# Mutational analysis of an antibody Fv designed against a RelE/ParE family toxin

The target was a type II toxin-antitoxin system RelE/ParE family toxin from Verrucomicrobiota.

Target sequence: MREIVFYESDLGNKPVEEFLDNLDPAPRAKVVRTLELLRAQHIVPSKFWQKLSGTNLWELRVEYAGNIYRLLAATAKGNRVILVHGFQKKSQKTPRQDMEIAEQRQKGYLQTHGYL

Starting Fv, with heavy and light chains each numbered sequentially: VH: QVQLQQSDAELVKPGASVKISCKASGYTLKSQHIHWAKQKPEQGLEWIGYINLKTGNSKYNEKFKGKATLTADKSSSTAYMQLNSLTSEDSAVYFCKRQREPHWGQGTTLTVSS VL: DIQMTQSPASLSVSVGETVTITCRASENINEELAWYQQKQGKSPQLLVYAADNLADGVPSRFSGSGSGTQYSLKINSLQSEDFGSYYCQHAVILPHTFGGGTRLEIK

Modelled complex:
């Protein structure tokens, strides 16, 4: 259904893969299982997958053992979901700094991949 | 080892055009983007733009729109940069480089002399 | 456009000294920064990519660091082959601007 793409920068930086690799195995496994739900299911509950108001970004939310893990994504043609930023913060609202990182990566990605 | 081989130095008159080539060879990673940069004597580097060797898509630094035209020959893995309406300000060394694992070409010296 | 301010513009040092070169970006570049070395008459060569990753074959006396808008290249125990010019370049969005360069000379 959806194609999950991990952002890679023009210089080869892979920040979301690095974020996942730095998680302990159990929360990482839950994030991976939740990504598989996002990939495979037409309808994903809004508690896991929401568009962020006032942006062109979506957020995947994963709870494990009282921690919240978040992946910010851009959507694109062909049902692609491009994961641009991963972070772990307890705030319910996505911090502005994390939003700005994701938006800049989205812009840079589109500029050099010729997608538009 | 990947190599970027650039065409030979050029000596040209003001008002002319020149076309500089950059041929990619060696084993290929999935990087398809070739970037171009300008370096005047005793000065720094300026980014000109890029071209995707497979699609021909290009983007330019605003300063070089109208001056530079980037093209590609997909079958020979060669990028080209044409510089138009040459003046002495265009005298410089021009480099191509790969986007990923950036390797630089050896440079092409352009001298614009009346 | 993102402006890259590189300092110092030139530096005269002796073999064995430790050198730090800095680049400041006019806005966040998310560690999308490369460092290049250029010896006179030669093309630039990659030293560091993505702020802190050493390129293959680069000696460990070189290191990159930084985040946000502030980045540094450090050379420990400088060797005679390290003299030349150094440039930073960001690659976060277009245009991919360069810093003004640092000329590293033998004292």
């Amino acid at each position: 259904m959806r194609e999950i793409v991990f952002y890679e920068s023009d210089l080869g930086n892979k920040p979301v893969e690095e974020f996942l690799d730095n998680l302990d195995p159990a929360p990482r496994a839950k994030v991976v299982r939740t990504l598989e739900l996002l990939r495979a299911q037409h309808i994903v509950p809004s508690k896991f997958w929401q568009k962020l108001s006032g942006t062109n970004l979506w957020e995947l939310r994963v709870e494990y053992a009282g921690n919240i893990y978040r992946l910010l994504a851009a959507t694109a043609k062909g049902n692609r979901v491009i994961l641009v930023h991963g972070f772990q913060k307890k705030s319910q609202k996505t911090p502005r700094q994390d939003m700005e990182i994701a938006e800049q990566r989205q812009k840079g990605y589109l500029q050099t991949h010729g997608y538009l | 080892q990947v190599q970027l081989q650039q065409s030979d130095a050029e000596l040209v008159k003001p008002g002319a055009s020149v076309k500089i080539s950059c041929k990619a060879s060696g084993y290929t990673l999935k990087s398809q983007h070739i970037h171009w940069a300008k370096q005047k004597p005793e000065q720094g580097l300026e980014w000109i733009g890029y071209i995707n060797l497979k699609t021909g898509n290009s983007k330019y630094n605003e300063k070089f729109k109208g001056k530079a035209t980037l093209t590609a020959d997909k079958s020979s893995s060669t990028a080209y940069m044409q510089l138009n309406s040459l003046t002495s300000e265009d005298s410089a060394v021009y480099f191509c480089k790969r986007q990923r694992e950036p390797h630089w070409g050896q440079g092409t010296t352009l001298t614009v002399s009346s | 456009d993102i402006q890259m301010t590189q300092s110092p513009a030139s530096l005269s040092v002796s073999v064995g000294e430790t050198v730090t070169i800095t680049c400041r970006a006019s806005e966040n570049i998310n560690e999308e920064l490369a460092w290049y070395q250029q010896k006179q008459g030669k093309s630039p060569q990659l030293l560091v990519y993505a702020a802190d990753n050493l390129a293959d074959g680069v000696p460990s006396r070189f290191s990159g660091s930084g985040s946000g808008t502030q980045y540094s290249l450090k050379i420990n125990s400088l060797q005679s082959e390290d003299f030349g010019s150094y440039y930073c370049q960001h690659a976060v969005i277009l245009p991919h601007t360069f810093g003004g360069g640092t000329r590293l000379e033998i004292k």

All structures and changes in binding described here were predicted, not measured.

## Trial 1

Heavy R100->F was combined with light I29->H and E32->I. Heavy R100 had formed a salt bridge with target E8 and rested against G12, light I29 had grazed target Q104, and light E32 had hydrogen-bonded to target S9. Predicted affinity decreased sharply. No reliable pose emerged, so the loss could not be traced to any one mutation.

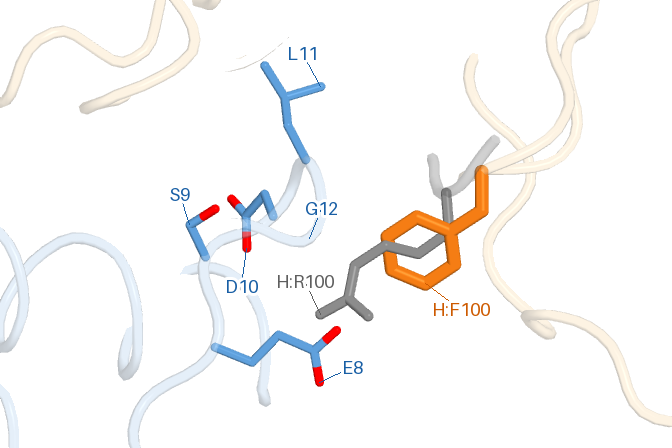
Heavy R100->F overlaid on the baseline pose near target E8 and G12, with the old side chain gray, the new one orange and target residues blue. Only one of the repeated predictions is pictured each time, with dashes for its possible hydrogen bonds; the discussion ignores those that don't recur across predictions.

## Trial 2

Light N28->L replaced a residue whose backbone hydrogen-bonded to target Q104. The predicted effect was neutral, and the baseline was kept. The bond persisted, as expected of a main-chain contact, and heavy Q99 gained a hydrogen bond to target D10.

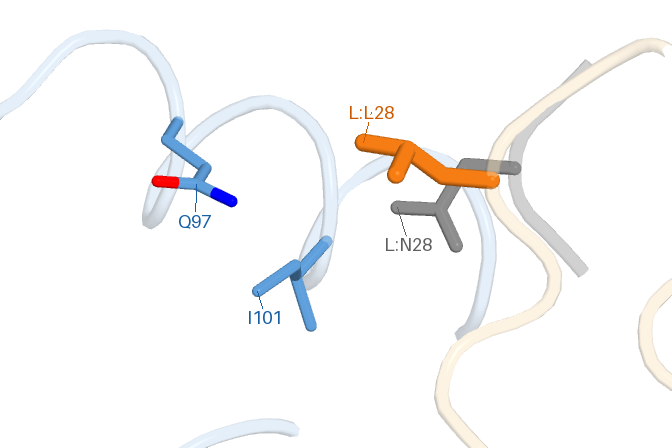
Light N28->L with target Q97 and I101.

## Trial 3

Light L94->M altered a CDR-L3 residue that lay against target Q111 and hydrogen-bonded to it through the backbone. The mutation was computed to be strongly unfavorable. The complex could no longer be modelled with confidence. Since methionine is also hydrophobic, the branched shape of leucine may have been what mattered.

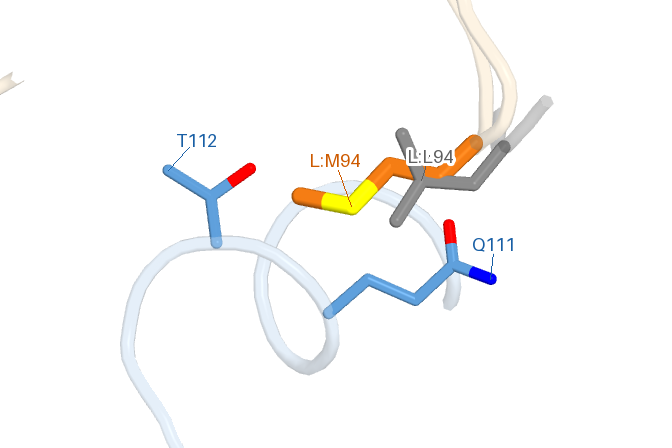
Light L94->M beside target Q111 and T112.

## Trial 4

Heavy Q99->F changed a CDR-H3 residue that rested on target D10. It was predicted to improve binding and entered the baseline. The phenylalanine contacted both D10 and L11 of the target, and covering the nonpolar leucine probably helped. Elsewhere, the light E31 backbone gained a hydrogen bond to target N13, and several packing contacts shifted.

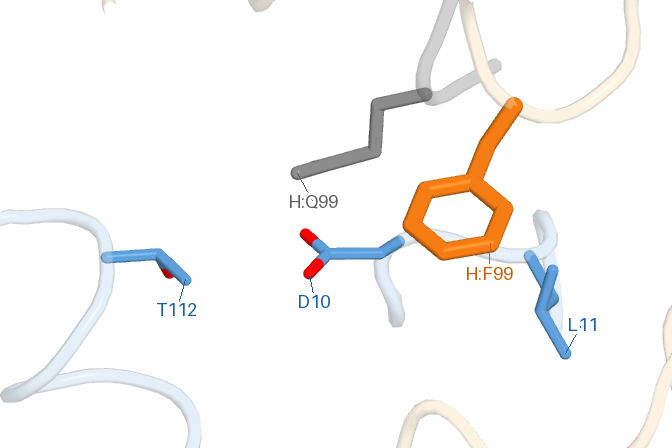
Heavy Q99->F with target D10, L11 and T112.

## Trial 5

Light A91->V enlarged a CDR-L3 side chain in contact with target L11. The predicted effect was strongly negative, and alanine was retained. Valine still met L11, as light Y49 now did too, so the contacts did not explain the loss. There may have been too little room for a branched side chain.

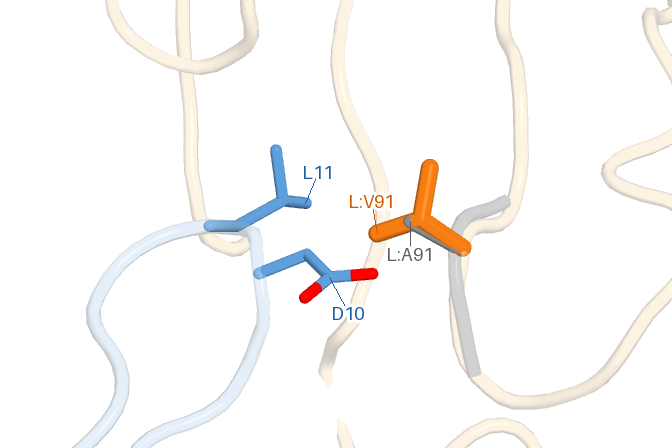
Light A91->V near target D10 and L11.

## Trial 6

Heavy N57->F was made in CDR-H2, where the asparagine had no persistent target contact. The variant was superior by the score and became the baseline. The ring only brushed target Y115. A nonpolar face may suit the surroundings of that tyrosine, but so faint a contact left the reason uncertain.

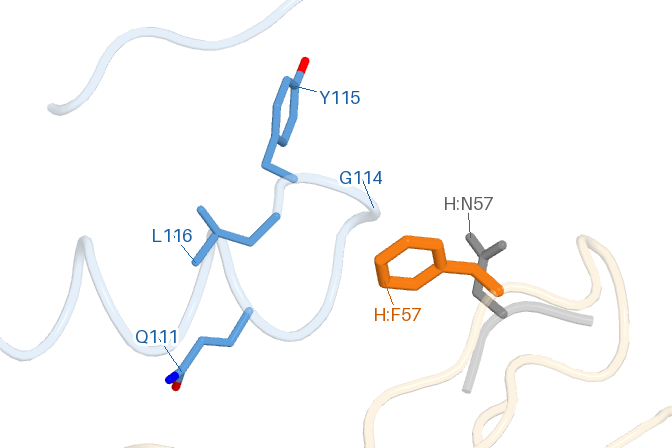
Heavy N57->F with target Q111, G114, Y115 and L116.

## Trial 7

Heavy Y50->L accompanied light L33->A and L94->F. Heavy Y50 had hydrogen-bonded to the target Q111 backbone and lain against T112, light L33 had grazed target L11, and light L94 had engaged Q111. The set was predicted to impair binding severely. No dependable pose was obtained, possibly because two residues holding Q111 were changed at once.

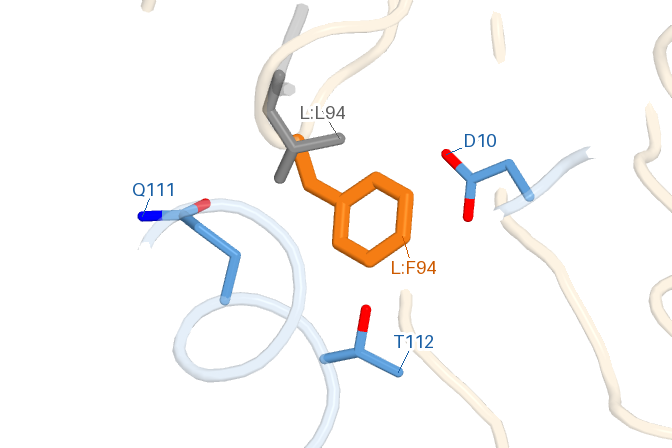
Light L94->F with target D10, Q111 and T112.

## Trial 8

This trial introduced heavy F57->W with light V92->S and L94->N. The original residues had, respectively, brushed target Y115, packed against Q104 and held Q111. Predicted affinity decreased greatly, and the binding mode became uncertain. Making two hydrophobic CDR-L3 contacts polar was a plausible cause, although the tryptophan could not be judged separately.

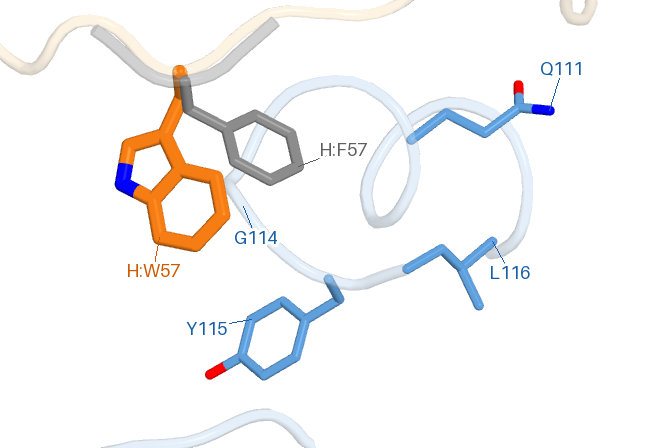
Heavy F57->W overlaid on the baseline pose near target Q111, G114 and Y115.

## Trial 9

Heavy F57->Y was tested with light N28->Y and L94->V, at positions adjoining target Y115, Q104 and Q111, respectively. The variant was far inferior by the score and could not be placed reliably on the target. Every replacement of light L94 so far had coincided with a large loss, which made it the likeliest source.

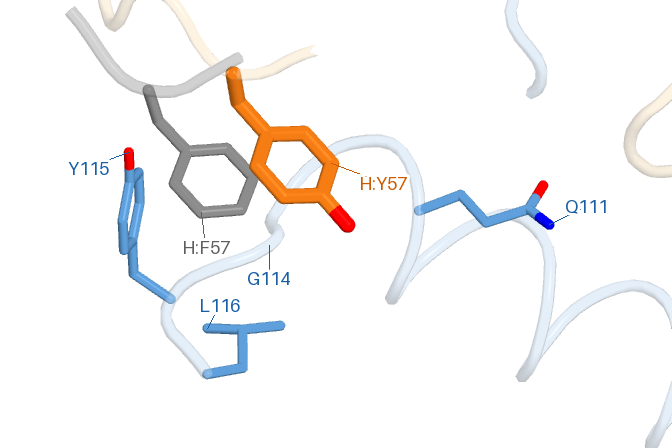
Heavy F57->Y beside target Q111, G114 and Y115.

## Trial 10

Heavy H33->N was paired with light E32->D. The histidine had rested on target T112, and the glutamate had packed against and hydrogen-bonded to target S9 and N13. The pair was computed to be favorable and was carried forward. Heavy N33 hydrogen-bonded to the T112 backbone, while light D32 kept both bonds with less packing. Shorter polar side chains may have fitted these sites better, but their contributions were not separated.

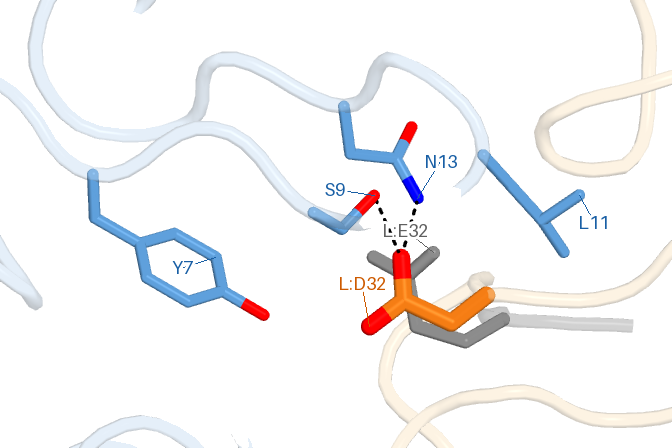
Light E32->D with target Y7, S9, L11 and N13.

## Trial 11

Heavy T55->V and R100->F were combined with light E31->D. Heavy T55 had no stable contact, heavy R100 paired with target E8 and touched L11 and G12, and the light E31 backbone bonded to target N13. Predicted affinity was essentially unchanged, and the baseline stood.

Heavy V55 reached target Y115, heavy F100 still touched L11 and G12, and light Q89 also met L11, but the salt bridge and the backbone bond were lost. Added packing may have offset those losses.

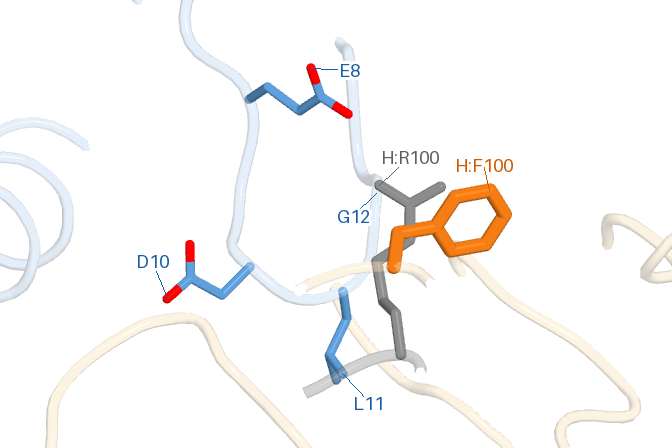
Heavy R100->F with target E8, D10, L11 and G12.

## Trial 12

Light A34->W and A91->K replaced two alanines that sat against target L11. The predicted effect was strongly negative, and no trustworthy pose remained. The large side chains probably crowded the space occupied by L11, and lysine would also have put a charge beside a nonpolar group.

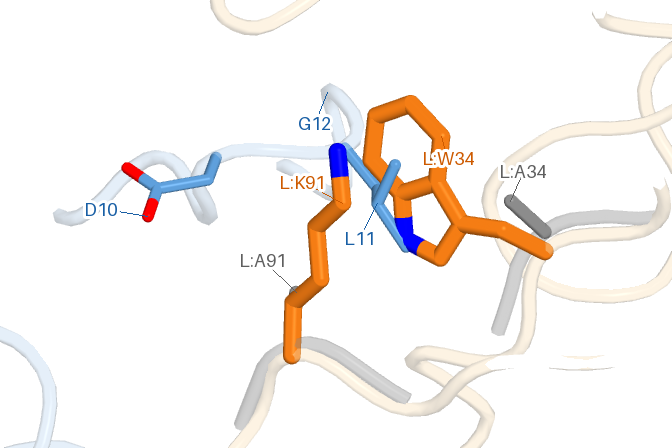
Light A34->W and A91->K overlaid on the baseline pose near target D10, L11 and G12.

## Trial 13

Heavy N52->H changed a CDR-H2 residue with no lasting target contact. The mutation was computed to be neutral and was not kept. Both the histidine and heavy T55 now lay against target Y115, suggesting that extra contact with this tyrosine was not enough in itself.

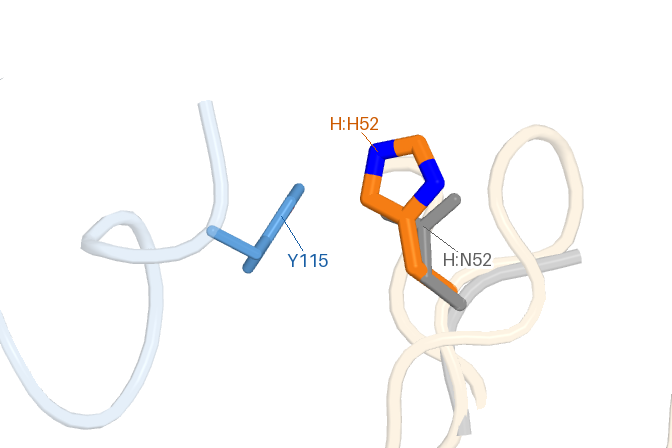
Heavy N52->H beside target Y115.

## Trial 14

Light A50->V, I93->E and H96->K were introduced together. The alanine had grazed target L11 and N13, the isoleucine had packed against K107, and the histidine had made faint contact with D10 and T112. The combination was predicted to impair binding greatly.

Nevertheless, light V50 packed against L11 and N13, light E93 formed a salt bridge with K107, and light K96 formed another with D10. These contacts did not account for the outcome, though removing water from the new charges may have cost more than the pairing returned.

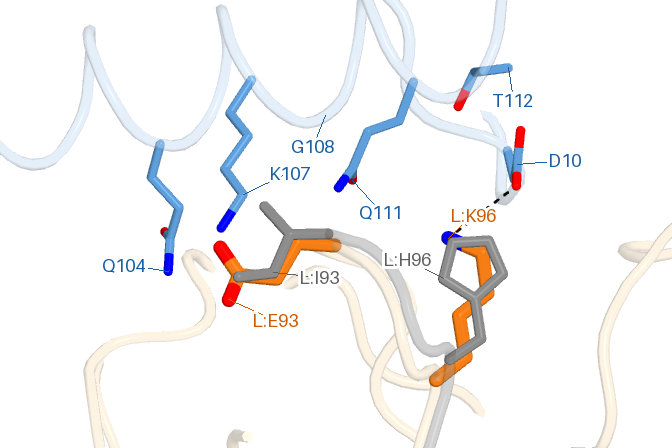
Light I93->E and H96->K with target D10, K107, Q111 and T112.

## Trial 15

Heavy S31->N accompanied light E31->D and V92->I. The serine had lacked a regular partner, the glutamate backbone had bonded to target N13, and the valine had rested on target Q104. Predicted affinity increased, and all three mutations joined the baseline.

Heavy N31 hydrogen-bonded to target D10, light I92 stayed on Q104, and light D31 only skimmed N13. Target L11 gained contact with light Q89 and lost it with heavy R100. The new bond or the larger aliphatic side chain could have been responsible.

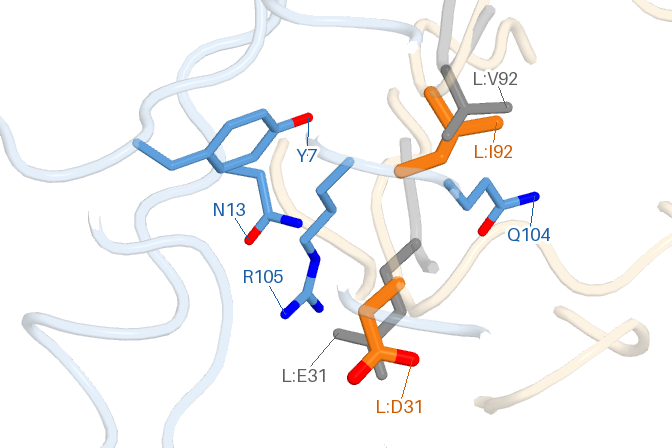
Light V92->I and E31->D with target Y7, N13, Q104 and R105.

## Trial 16

Heavy R100->G was tested with light N30->H and I93->V. The arginine had paired with target E8, the asparagine had touched I101 and bonded to Q104, and the isoleucine had lain along K107. The variant was comparable by the score and was not adopted.

Both light-chain positions kept their contacts, and heavy G100 made a main-chain hydrogen bond to the target D10 backbone. Heavy N31 and N33 lost their bonds to D10, while heavy K30 took over the salt bridge with E8, perhaps compensating for the arginine.

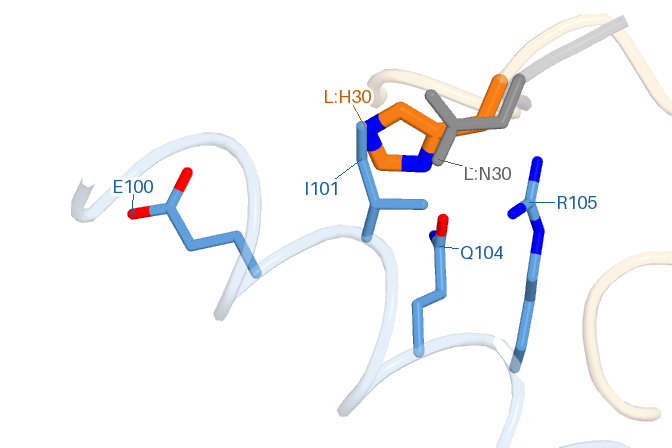
Light N30->H with target E100, I101, Q104 and R105.

## Trial 17

Light N30->H, N53->K and A91->G were combined. Light N30 had contacted target I101 and Q104, light N53 had no consistent partner, and light A91 had packed against target L11. The predicted effect was positive, and the variant became the baseline.

The histidine preserved the existing contacts, the lysine formed a salt bridge with target E18, and the glycine only grazed S9 and L11. The added charge pair or the extra room around L11 may have provided the gain.

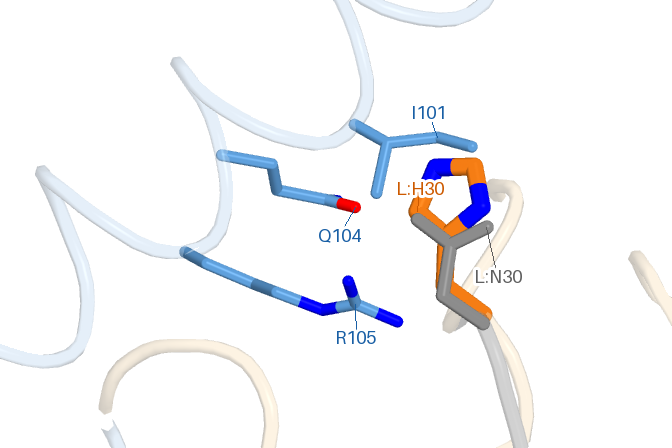
Light N30->H beside target I101, Q104 and R105.

## Trial 18

Heavy T55->S was paired with the reversion light H30->N. The threonine had no stable contact, whereas the histidine touched target I101 and hydrogen-bonded to Q104. Predicted affinity hardly changed, and the baseline was retained. Serine likewise found no partner, and asparagine reproduced both contacts, suggesting that the gain in trial 17 came mainly from one or both of its other mutations.

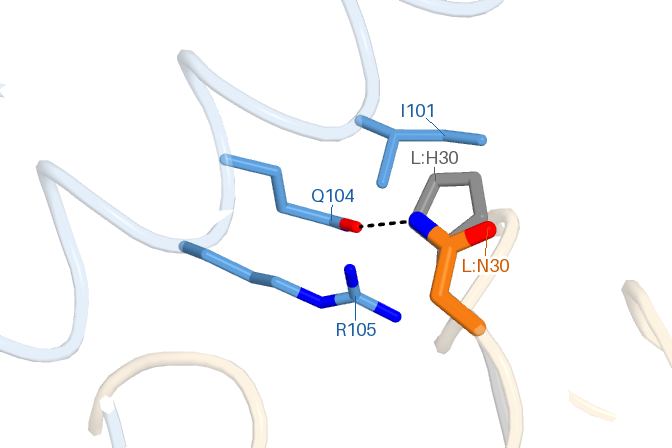
Light H30->N with target I101, Q104 and R105.

## Final design and predicted preferences

The best design was that of trial 17: VH: QVQLQQSDAELVKPGASVKISCKASGYTLKNQNIHWAKQKPEQGLEWIGYINLKTGFSKYNEKFKGKATLTADKSSSTAYMQLNSLTSEDSAVYFCKRFREPHWGQGTTLTVSS VL: DIQMTQSPASLSVSVGETVTITCRASENIHDDLAWYQQKQGKSPQLLVYAADKLADGVPSRFSGSGSGTQYSLKINSLQSEDFGSYYCQHGIILPHTFGGGTRLEIK

It carried heavy S31->N, H33->N, N57->F and Q99->F, together with light N30->H, E31->D, E32->D, N53->K, A91->G and V92->I. It was far superior to the starting Fv by the score, and its interface was predicted with confidence.

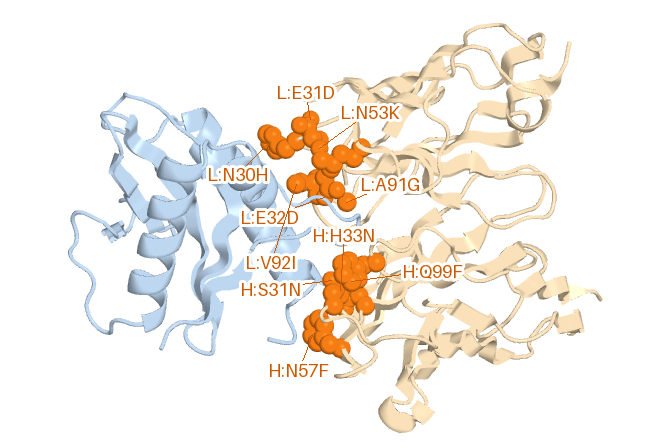
The final complex, with the target pale blue, the binder pale orange and side chains that differ from the start shown as orange spheres.

Around the target loop from E8 to N13, the predictions favored compact polar side chains alongside an aromatic ring. Heavy N31, N33 and H35 hydrogen-bonded to target D10, light D32 bonded to target S9, and heavy F99 packed against the loop. Small residues were preferred near target L11, at light 91 and possibly light 34. Light K53 and heavy R100 complemented target E18 and E8, although the arginine was replaceable in some combinations.

Along the target's C-terminal helix, the predictions most clearly favored leucine at light 94, against Q111. The best design also had aliphatic residues at light 92 and 93 against target Q104 and K107, and a hydrogen-bonding side chain at light 30 for Q104. Heavy Y50 bonded to the backbone of target Q111 and T112, and heavy F57 covered G114 and Y115 just beyond the helix.

The predictions disfavored replacing light L94, even with another hydrophobic residue, and enlarging light 91. They also argued for caution with charges at light 93 and 96, where two new salt bridges accompanied a large decrease in predicted affinity.